# Interface replacements in a minibinder for TsaE

The target is the bacterial tRNA threonylcarbamoyladenosine biosynthesis protein TsaE.

Target sequence: MGRQSASGDRKAVKRFIADEKETRALGAEFGVQLKVGDVVFLYGDLGAGKTTFVRGLLDGLGWEGAVRSPTFTLIQTYDTEPPILHTDLYRVRSWEGLGLEDYMDDHVMLLEWPDRAAGLVPEEEAWQVRIDFAETGRNVEIVRPLRSKSA

Starting binder sequence: QSYAEMAEIVKEAKKDIERLKVLSKRFQPKVDELFRLFDEFDRNPGSEKAYEIIDQIMYVIDELSN

Predicted starting complex, target first:
Amino acid sequence: MGRQSASGDRKAVKRFIADEKETRALGAEFGVQLKVGDVVFLYGDLGAGKTTFVRGLLDGLGWEGAVRSPTFTLIQTYDTEPPILHTDLYRVRSWEGLGLEDYMDDHVMLLEWPDRAAGLVPEEEAWQVRIDFAETGRNVEIVRPLRSKSA
Amino acid sequence: QSYAEMAEIVKEAKKDIERLKVLSKRFQPKVDELFRLFDEFDRNPGSEKAYEIIDQIMYVIDELSN
């Protein structure tokens, strides 16, 4: 377990994850910190486990329904507490025109492929989750936003 | 979405699949299927068949995310 995480600022939390079960568990652990208005940038190559991480996050919030990758459908919403919008910008050139702004005040937004989200929020105001292939598993890095969006 | 915009998405997907091939052998059957679909897309520029092929490409890419 991370000892130093109590200081809680811009520090990166880094974890090695051996398999899909551990990816889901980390997602669940992460998700309990989220509040309406939070934006999460999910980085990682194809196959790295971004949607598995989101599935774990939703598990931790008590979601019992199906969880599907939004790569094809673009947007999935979940009526958890807080409500979750999960979106994937892989097959689009821009986030504009998808209506994401309408959800920002009422949802936590989880964005896969955030390089195509330029202009939506400043990177330092979003959580940054990076999932990278490692030799026998994955390396995950989580960076907390500089500022909360709450008053 | 125009054919030109879709061709750009396919071009980027080719790069991503080349990276996946290097990063993990676990996905080799999906990688092989995608390279076959990329070739088929390239042989059908601007046609209704090209639109059908990109949907198949995106379906396989979506499966990689699960």

All structures and outcomes here are predicted rather than measured, and real binding may differ.

## Contacts along helices 1 and 3

Candidate 1 makes Glu12Gln and Asp62Glu in the starting binder, and the predicted effect on binding is favorable. Binder Asp62 hydrogen-bonds to target Ser69; the longer Glu62 instead reaches the backbone of target Phe72, which may explain the gain. Position 12 stays peripheral, though its share cannot be separated. Despite losing hydrogen bonds to target Thr51's neighbor along the helix, Arg55, and to target Thr71, this candidate becomes the parent for further replacements.

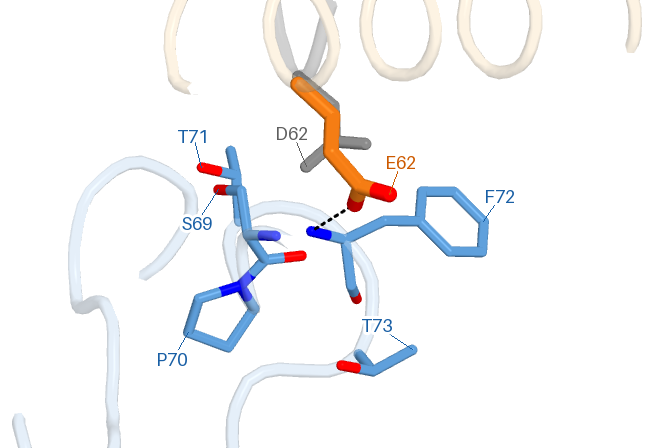
Asp62Glu beside target Ser69, Thr71 and Phe72, with the old side chain gray, the new one orange and target residues blue. Here and below, any dashes link polar atoms that lie close in one sampled model; the text follows the consensus of the predictions, so the two can differ.

Candidate 2 carries Leu20Phe, Leu23Tyr and Leu64Lys, which in silico should sharply lower affinity. In the parent, Leu20 and Leu23 rest against target Phe133, while Leu64 grazes target Gly47. No reliable complex emerges. Two aromatic rings may crowd the target's phenylalanine, or the lysine's charge may be poorly accommodated.

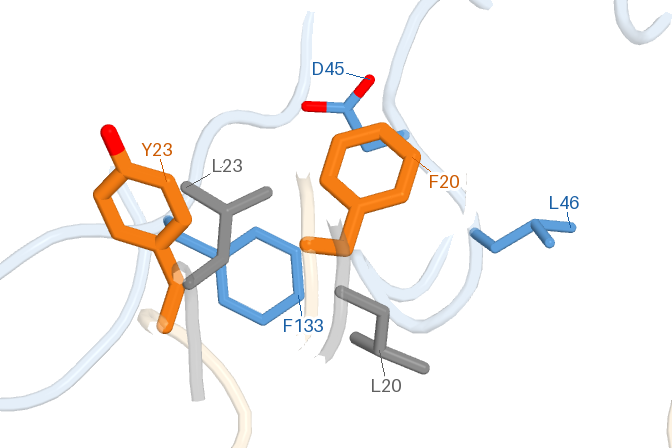
Leu20Phe and Leu23Tyr overlaid on the parent's pose, near target Asp45, Leu46 and Phe133.

When Arg19Leu and Leu23Gln go into the binder as candidate 3, predicted affinity falls. Binder Arg19 forms a salt bridge with target Asp45, which leucine cannot replace. Binder Gln23 still meets target Phe133 but gives up the leucine's contact with Asp45. Both replacements loosen the hold on this aspartate, a plausible cause of the decline.

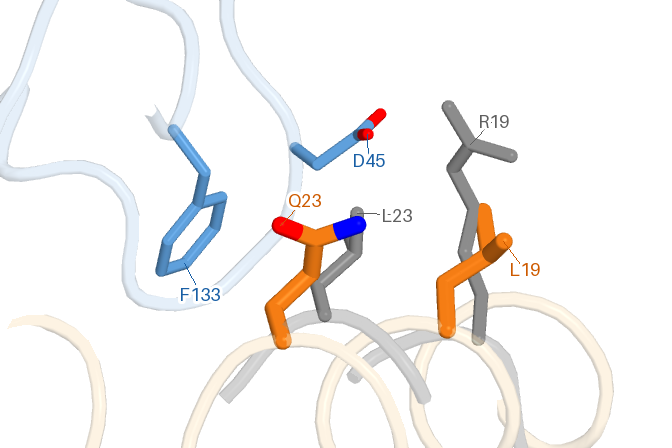
Arg19Leu and Leu23Gln beside target Asp45 and Phe133.

Candidate 4 combines Ile17Leu, Leu23Glu and Phe27Asp, with a strongly detrimental computed effect. The parent's Ile17 contacts target Leu46, its Leu23 target Asp45 and Phe133, and its Phe27 target Gly47 and Phe133. The candidate cannot be placed with confidence. Its new carboxylates replace hydrophobic surface and may also repel target Asp45.

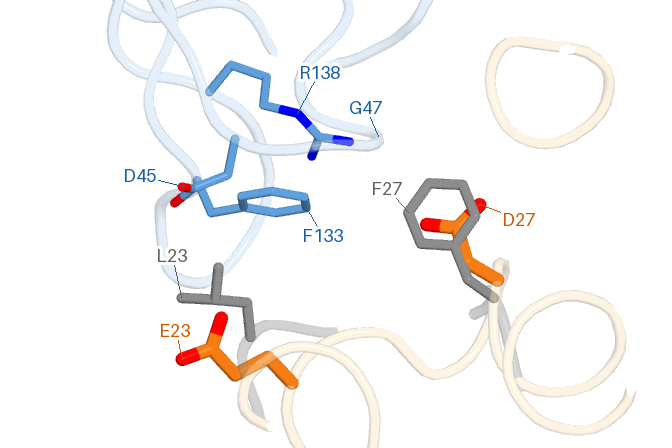
Leu23Glu and Phe27Asp overlaid on the parent's pose, near target Asp45, Gly47, Phe133 and Arg138.

In silico, Leu64Ile alone, candidate 5, should raise affinity. The leucine only brushes target Gly47, whereas isoleucine packs against target Leu46, so branching nearer the backbone seems to suit this loop. Elsewhere, binder Asn66 regains its hydrogen bond to target Arg55, and binder Asp16 loses contact with target Leu46. This is the new parent.

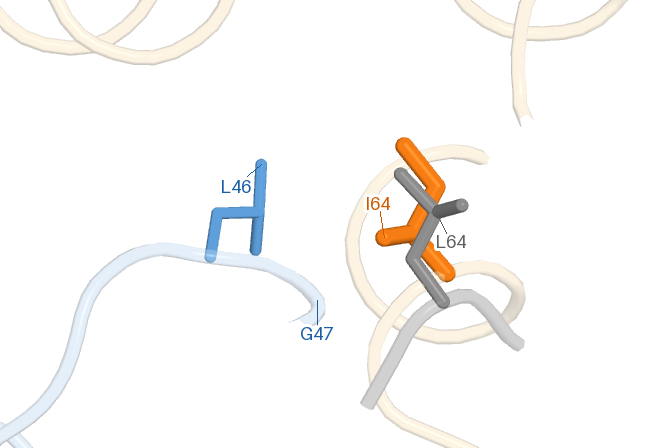
Leu64Ile beside target Leu46 and Gly47.

## Around target Tyr90 and Phe133

With Asp55Glu and Ile61Ser in candidate 6, modelled affinity falls steeply. The parent's Asp55 hardly reaches target Phe72, but its Ile61 lies against target Leu46 and Tyr90. No dependable pose results. Trading that hydrophobic side chain for a small polar one is the likelier cause, although neither replacement is tested alone.

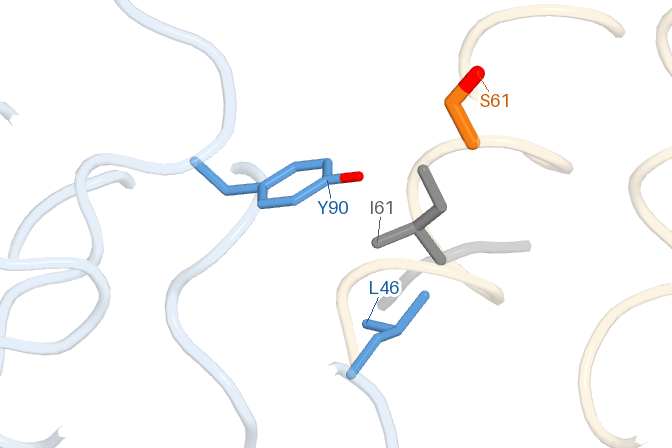
Ile61Ser overlaid on the parent's pose, near target Leu46 and Tyr90.

The predicted effect of Glu8Asn and Ser24Val, candidate 7, is strongly detrimental. Binder Glu8 only skims target Arg93, while Ser24, in the loop after helix 1, sits against target Phe133. The new binding mode is uncertain. A branched valine may fit poorly there or distort the binder's loop.

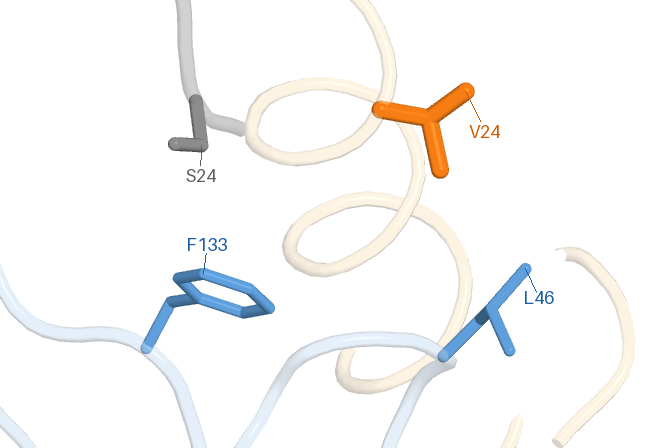
Ser24Val overlaid on the parent's pose, near target Leu46 and Phe133.

Candidate 8 has Glu8Ser, Met58Gln and Ser65Asn, which in silico should greatly lower affinity. Binder Met58 spans target Phe72, Tyr90 and Arg91; the polar glutamine keeps only Phe72, and binder Ile61 also shifts from Tyr90 to Phe72. Binder Ser8 makes no lasting contact, while Asn65 gains a hydrogen bond to target Thr71. Lost packing around the target's tyrosine probably outweighs that bond.

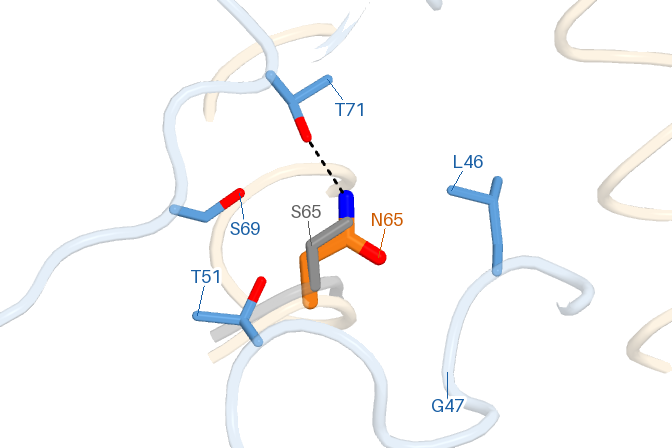
Ser65Asn beside target Thr51, Ser69 and Thr71.

Putting Ala13Gln and Phe27His into candidate 9 makes expected affinity drop sharply. The parent's Ala13 lightly touches target Tyr90, and its Phe27 covers target Gly47. Without a trustworthy complex the cause stays open: glutamine may need too much room, or histidine may be too polar to replace phenylalanine.

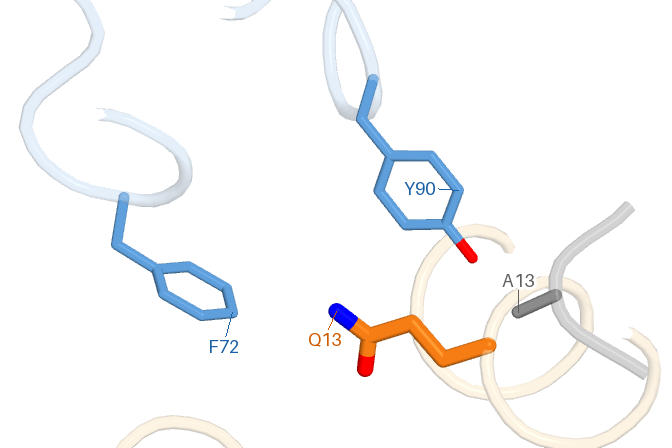
Ala13Gln beside target Phe72 and Tyr90.

## The target loop from Arg68 to Phe72

Candidate 10 brings Arg19Ala, Leu23Phe and Glu62Leu, and the computed effect is severely detrimental. In the parent, Glu62 now forms a salt bridge with target Arg68 besides bonding to the backbone of target Phe72. Leucine's side chain can do neither, alanine cannot pair with target Asp45, and phenylalanine adds bulk near target Phe133. Any of these could explain why no reliable pose forms.

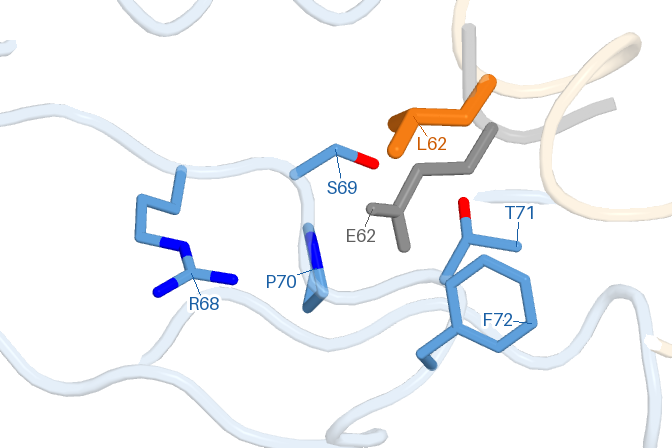
Glu62Leu beside target Arg68, Thr71 and Phe72.

In silico, Asp55Phe and Glu62His in candidate 11 should lower affinity substantially. Both replace a binder acid near target Phe72 with a ring, and the one at 62 is the partner of target Arg68. The new contacts are unresolved, but crowding along this loop is a possibility.

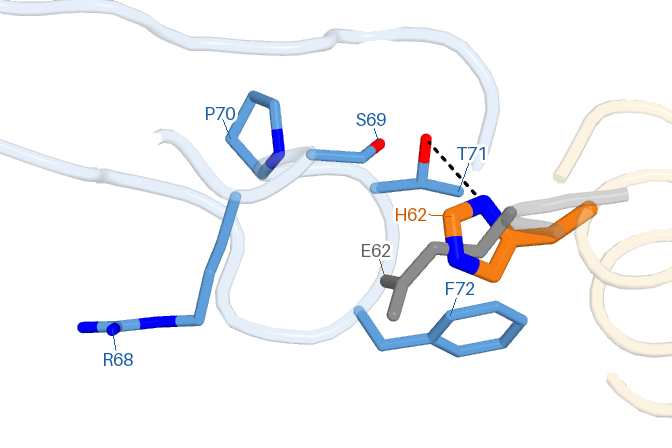
Glu62His beside target Arg68, Ser69 and Phe72.

When candidate 12 takes Leu23His and Ser65Leu, predicted affinity falls far below the parent's. Binder Leu23 packs against target Asp45 and Phe133, while Ser65 sits loosely among target Leu46, Thr51, Ser69 and Thr71. No convincing complex remains. Histidine may pack less well, and leucine may be ill suited to a site lined with hydroxyl groups.

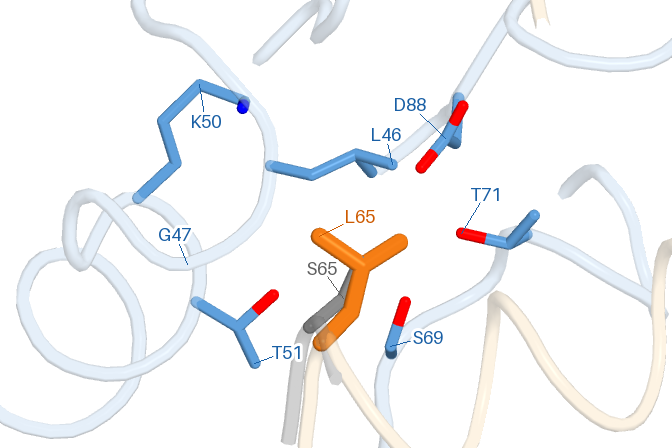
Ser65Leu among target Leu46, Thr51, Ser69 and Thr71.

## Helix 1 and the following loop

The modelled effect of Glu8Arg, Asp16Lys and Asp55Ala, candidate 13, is strongly detrimental. Binder Glu8 and Asp55 are marginal contacts, but Asp16 hydrogen-bonds to target Tyr90 and packs against it. The candidate has no dependable placement. Lysine cannot accept a hydrogen bond as aspartate does, and the added positive charge may repel target Arg91 and Arg93.

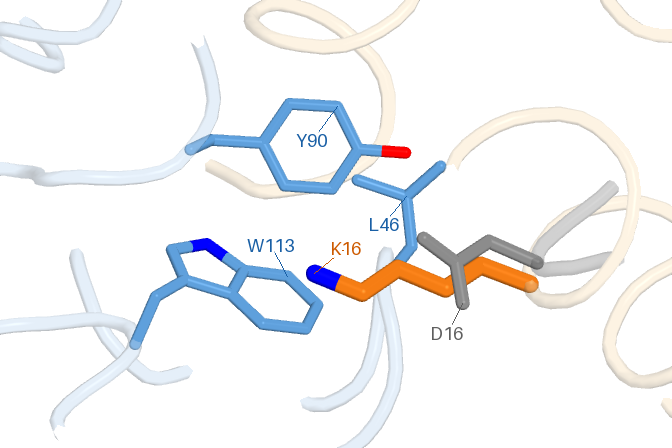
Asp16Lys overlaid on the parent's pose, near target Leu46, Tyr90 and Trp113.

Candidate 14 carries only Ser24Lys, which in silico should sharply lower affinity. The serine lies against target Phe133, and this one replacement leaves the binder without a credible pose. Together with the earlier valine, it suggests that the position has little room for a larger side chain.

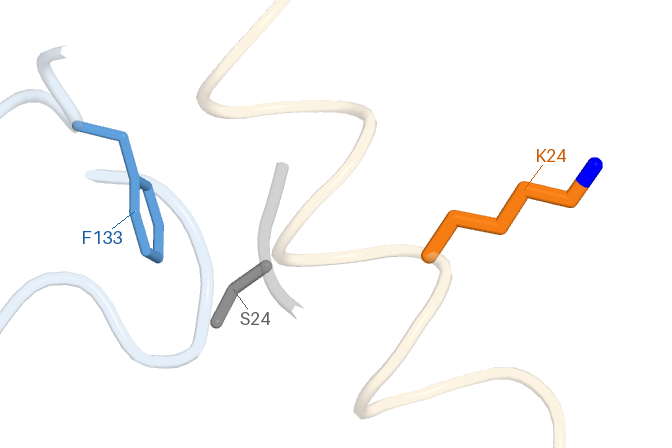
Ser24Lys overlaid on the parent's pose, near target Phe133.

## Helix 3 and the target's Phe72 and Arg91 loops

With Ile54Tyr and Glu62Ser in candidate 15, predicted affinity rises. Binder Ile54 makes no stable contact, whereas the longer tyrosine hydrogen-bonds to the backbone of target Arg91. Binder Ser62 keeps target Thr71 but gives up Arg68 and Phe72, so the glutamate's salt bridge is dispensable here. Elsewhere, binder Gln1, Ala13 and Arg26 engage target Arg91, Tyr90 and Glu20 respectively, while binder Met58 and Asn66 release target Phe72 and Arg55. Neither replacement can be credited alone; both pass into the new parent.

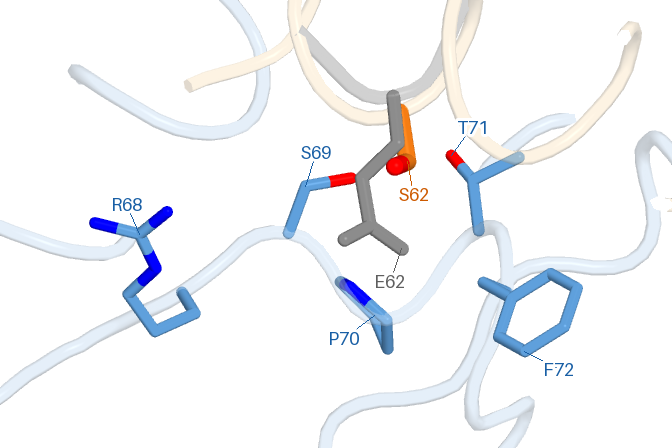
Glu62Ser beside target Arg68, Thr71 and Phe72.

Candidate 16 pairs Ala13Asp with Tyr59Leu, and the computed effect is strongly detrimental. Where alanine simply packs against target Tyr90, binder Asp13 hydrogen-bonds to it and forms a salt bridge with target Arg91. However, binder Gln1, Glu5 and Ile9 lose contacts along target Arg91 to Arg93, and binder Leu59 loses the tyrosine's faint touch on target Phe72. Accommodating the aspartate may displace the start of helix 1.

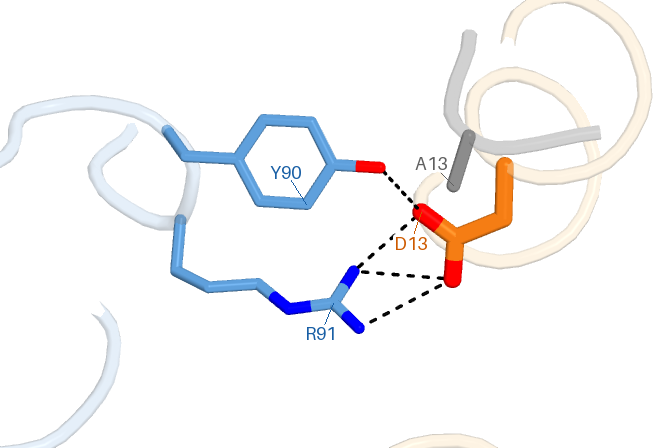
Ala13Asp beside target Tyr90 and Arg91.

In silico, Glu48Pro, Tyr59Leu and Ser65Asn, candidate 17, should raise affinity. Binder Leu59 now packs against target Phe72 and binder Asn65 hydrogen-bonds to target Thr71, both replacing glancing contacts. Position 48 stays out of the interface. Binder Leu20 also picks up target Phe133, and Ser62 bonds to the target's Ser69 backbone. Tyr59Leu and Ser65Asn each appear in a much poorer candidate too, so the accompanying replacements evidently matter. This becomes the parent.

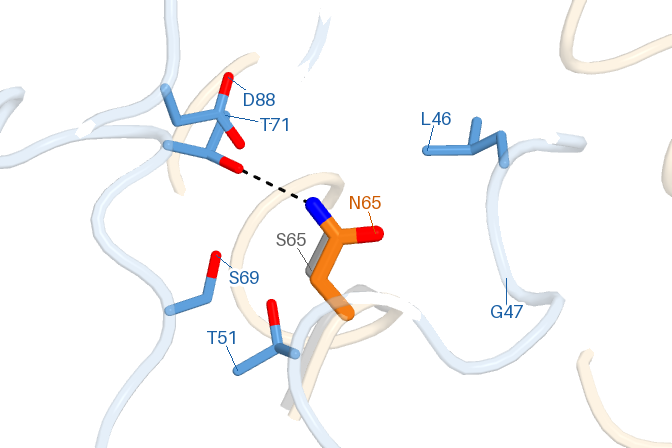
Ser65Asn among target Thr51, Ser69, Thr71 and Asp88.

When Glu5Arg and Ile61Ala enter as candidate 18, modelled affinity falls steeply. The parent's Glu5 rests on target Arg93, and its Ile61 on target Tyr90. No reliable complex is found. Arginine would bring like charges together, and alanine, like serine before it, is probably too short to cover the tyrosine.

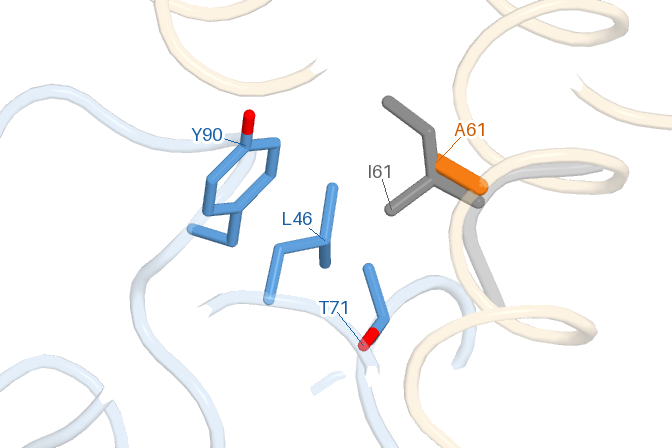
Ile61Ala overlaid on the parent's pose, near target Leu46, Thr71 and Tyr90.

## The whole interface

Candidate 17 is the best design overall, with a confidently modelled interface and far better predicted binding than the start. It carries Glu12Gln, Glu48Pro, Ile54Tyr, Tyr59Leu, Asp62Ser, Leu64Ile and Ser65Asn.

Final binder sequence: QSYAEMAEIVKQAKKDIERLKVLSKRFQPKVDELFRLFDEFDRNPGSPKAYEIYDQIMLVISEINN

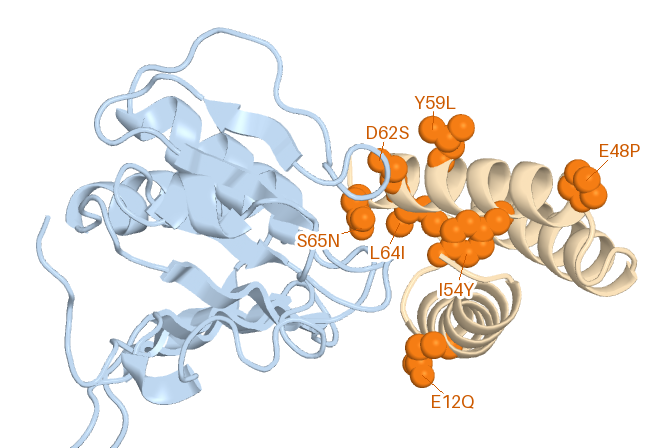
The final complex, with the target pale blue, the binder pale orange and side chains that differ from the start as orange spheres.

The predictions favor a binder that surrounds target Tyr90 with hydrophobic Met58 and Ile61, a small Ala13 and a hydrogen-bonding Asp16. Next to these, binder Gln1, Glu5, Ile9 and Tyr54 hold the target's Arg91 to Arg93 stretch. Along the target's Ser69 to Phe72 loop, the favored combination is leucine at binder position 59 with compact polar side chains, serine and asparagine, at 62 and 65. Isoleucine is preferred to leucine at 64.

Around target Asp45, Gly47 and Phe133, the predictions favor keeping the binder's Arg19 salt bridge, aliphatic Leu20 and Leu23, small Ser24 and aromatic Phe27.

They disfavor larger side chains at binder positions 13 and 24, smaller ones at 61, polar replacements at 23, 27 and 58, rings at 20, 23 and 62, and new positive charge facing the target's arginines. Only the preferences at 24 and 64 rest on single replacements; the others are inferred from combinations.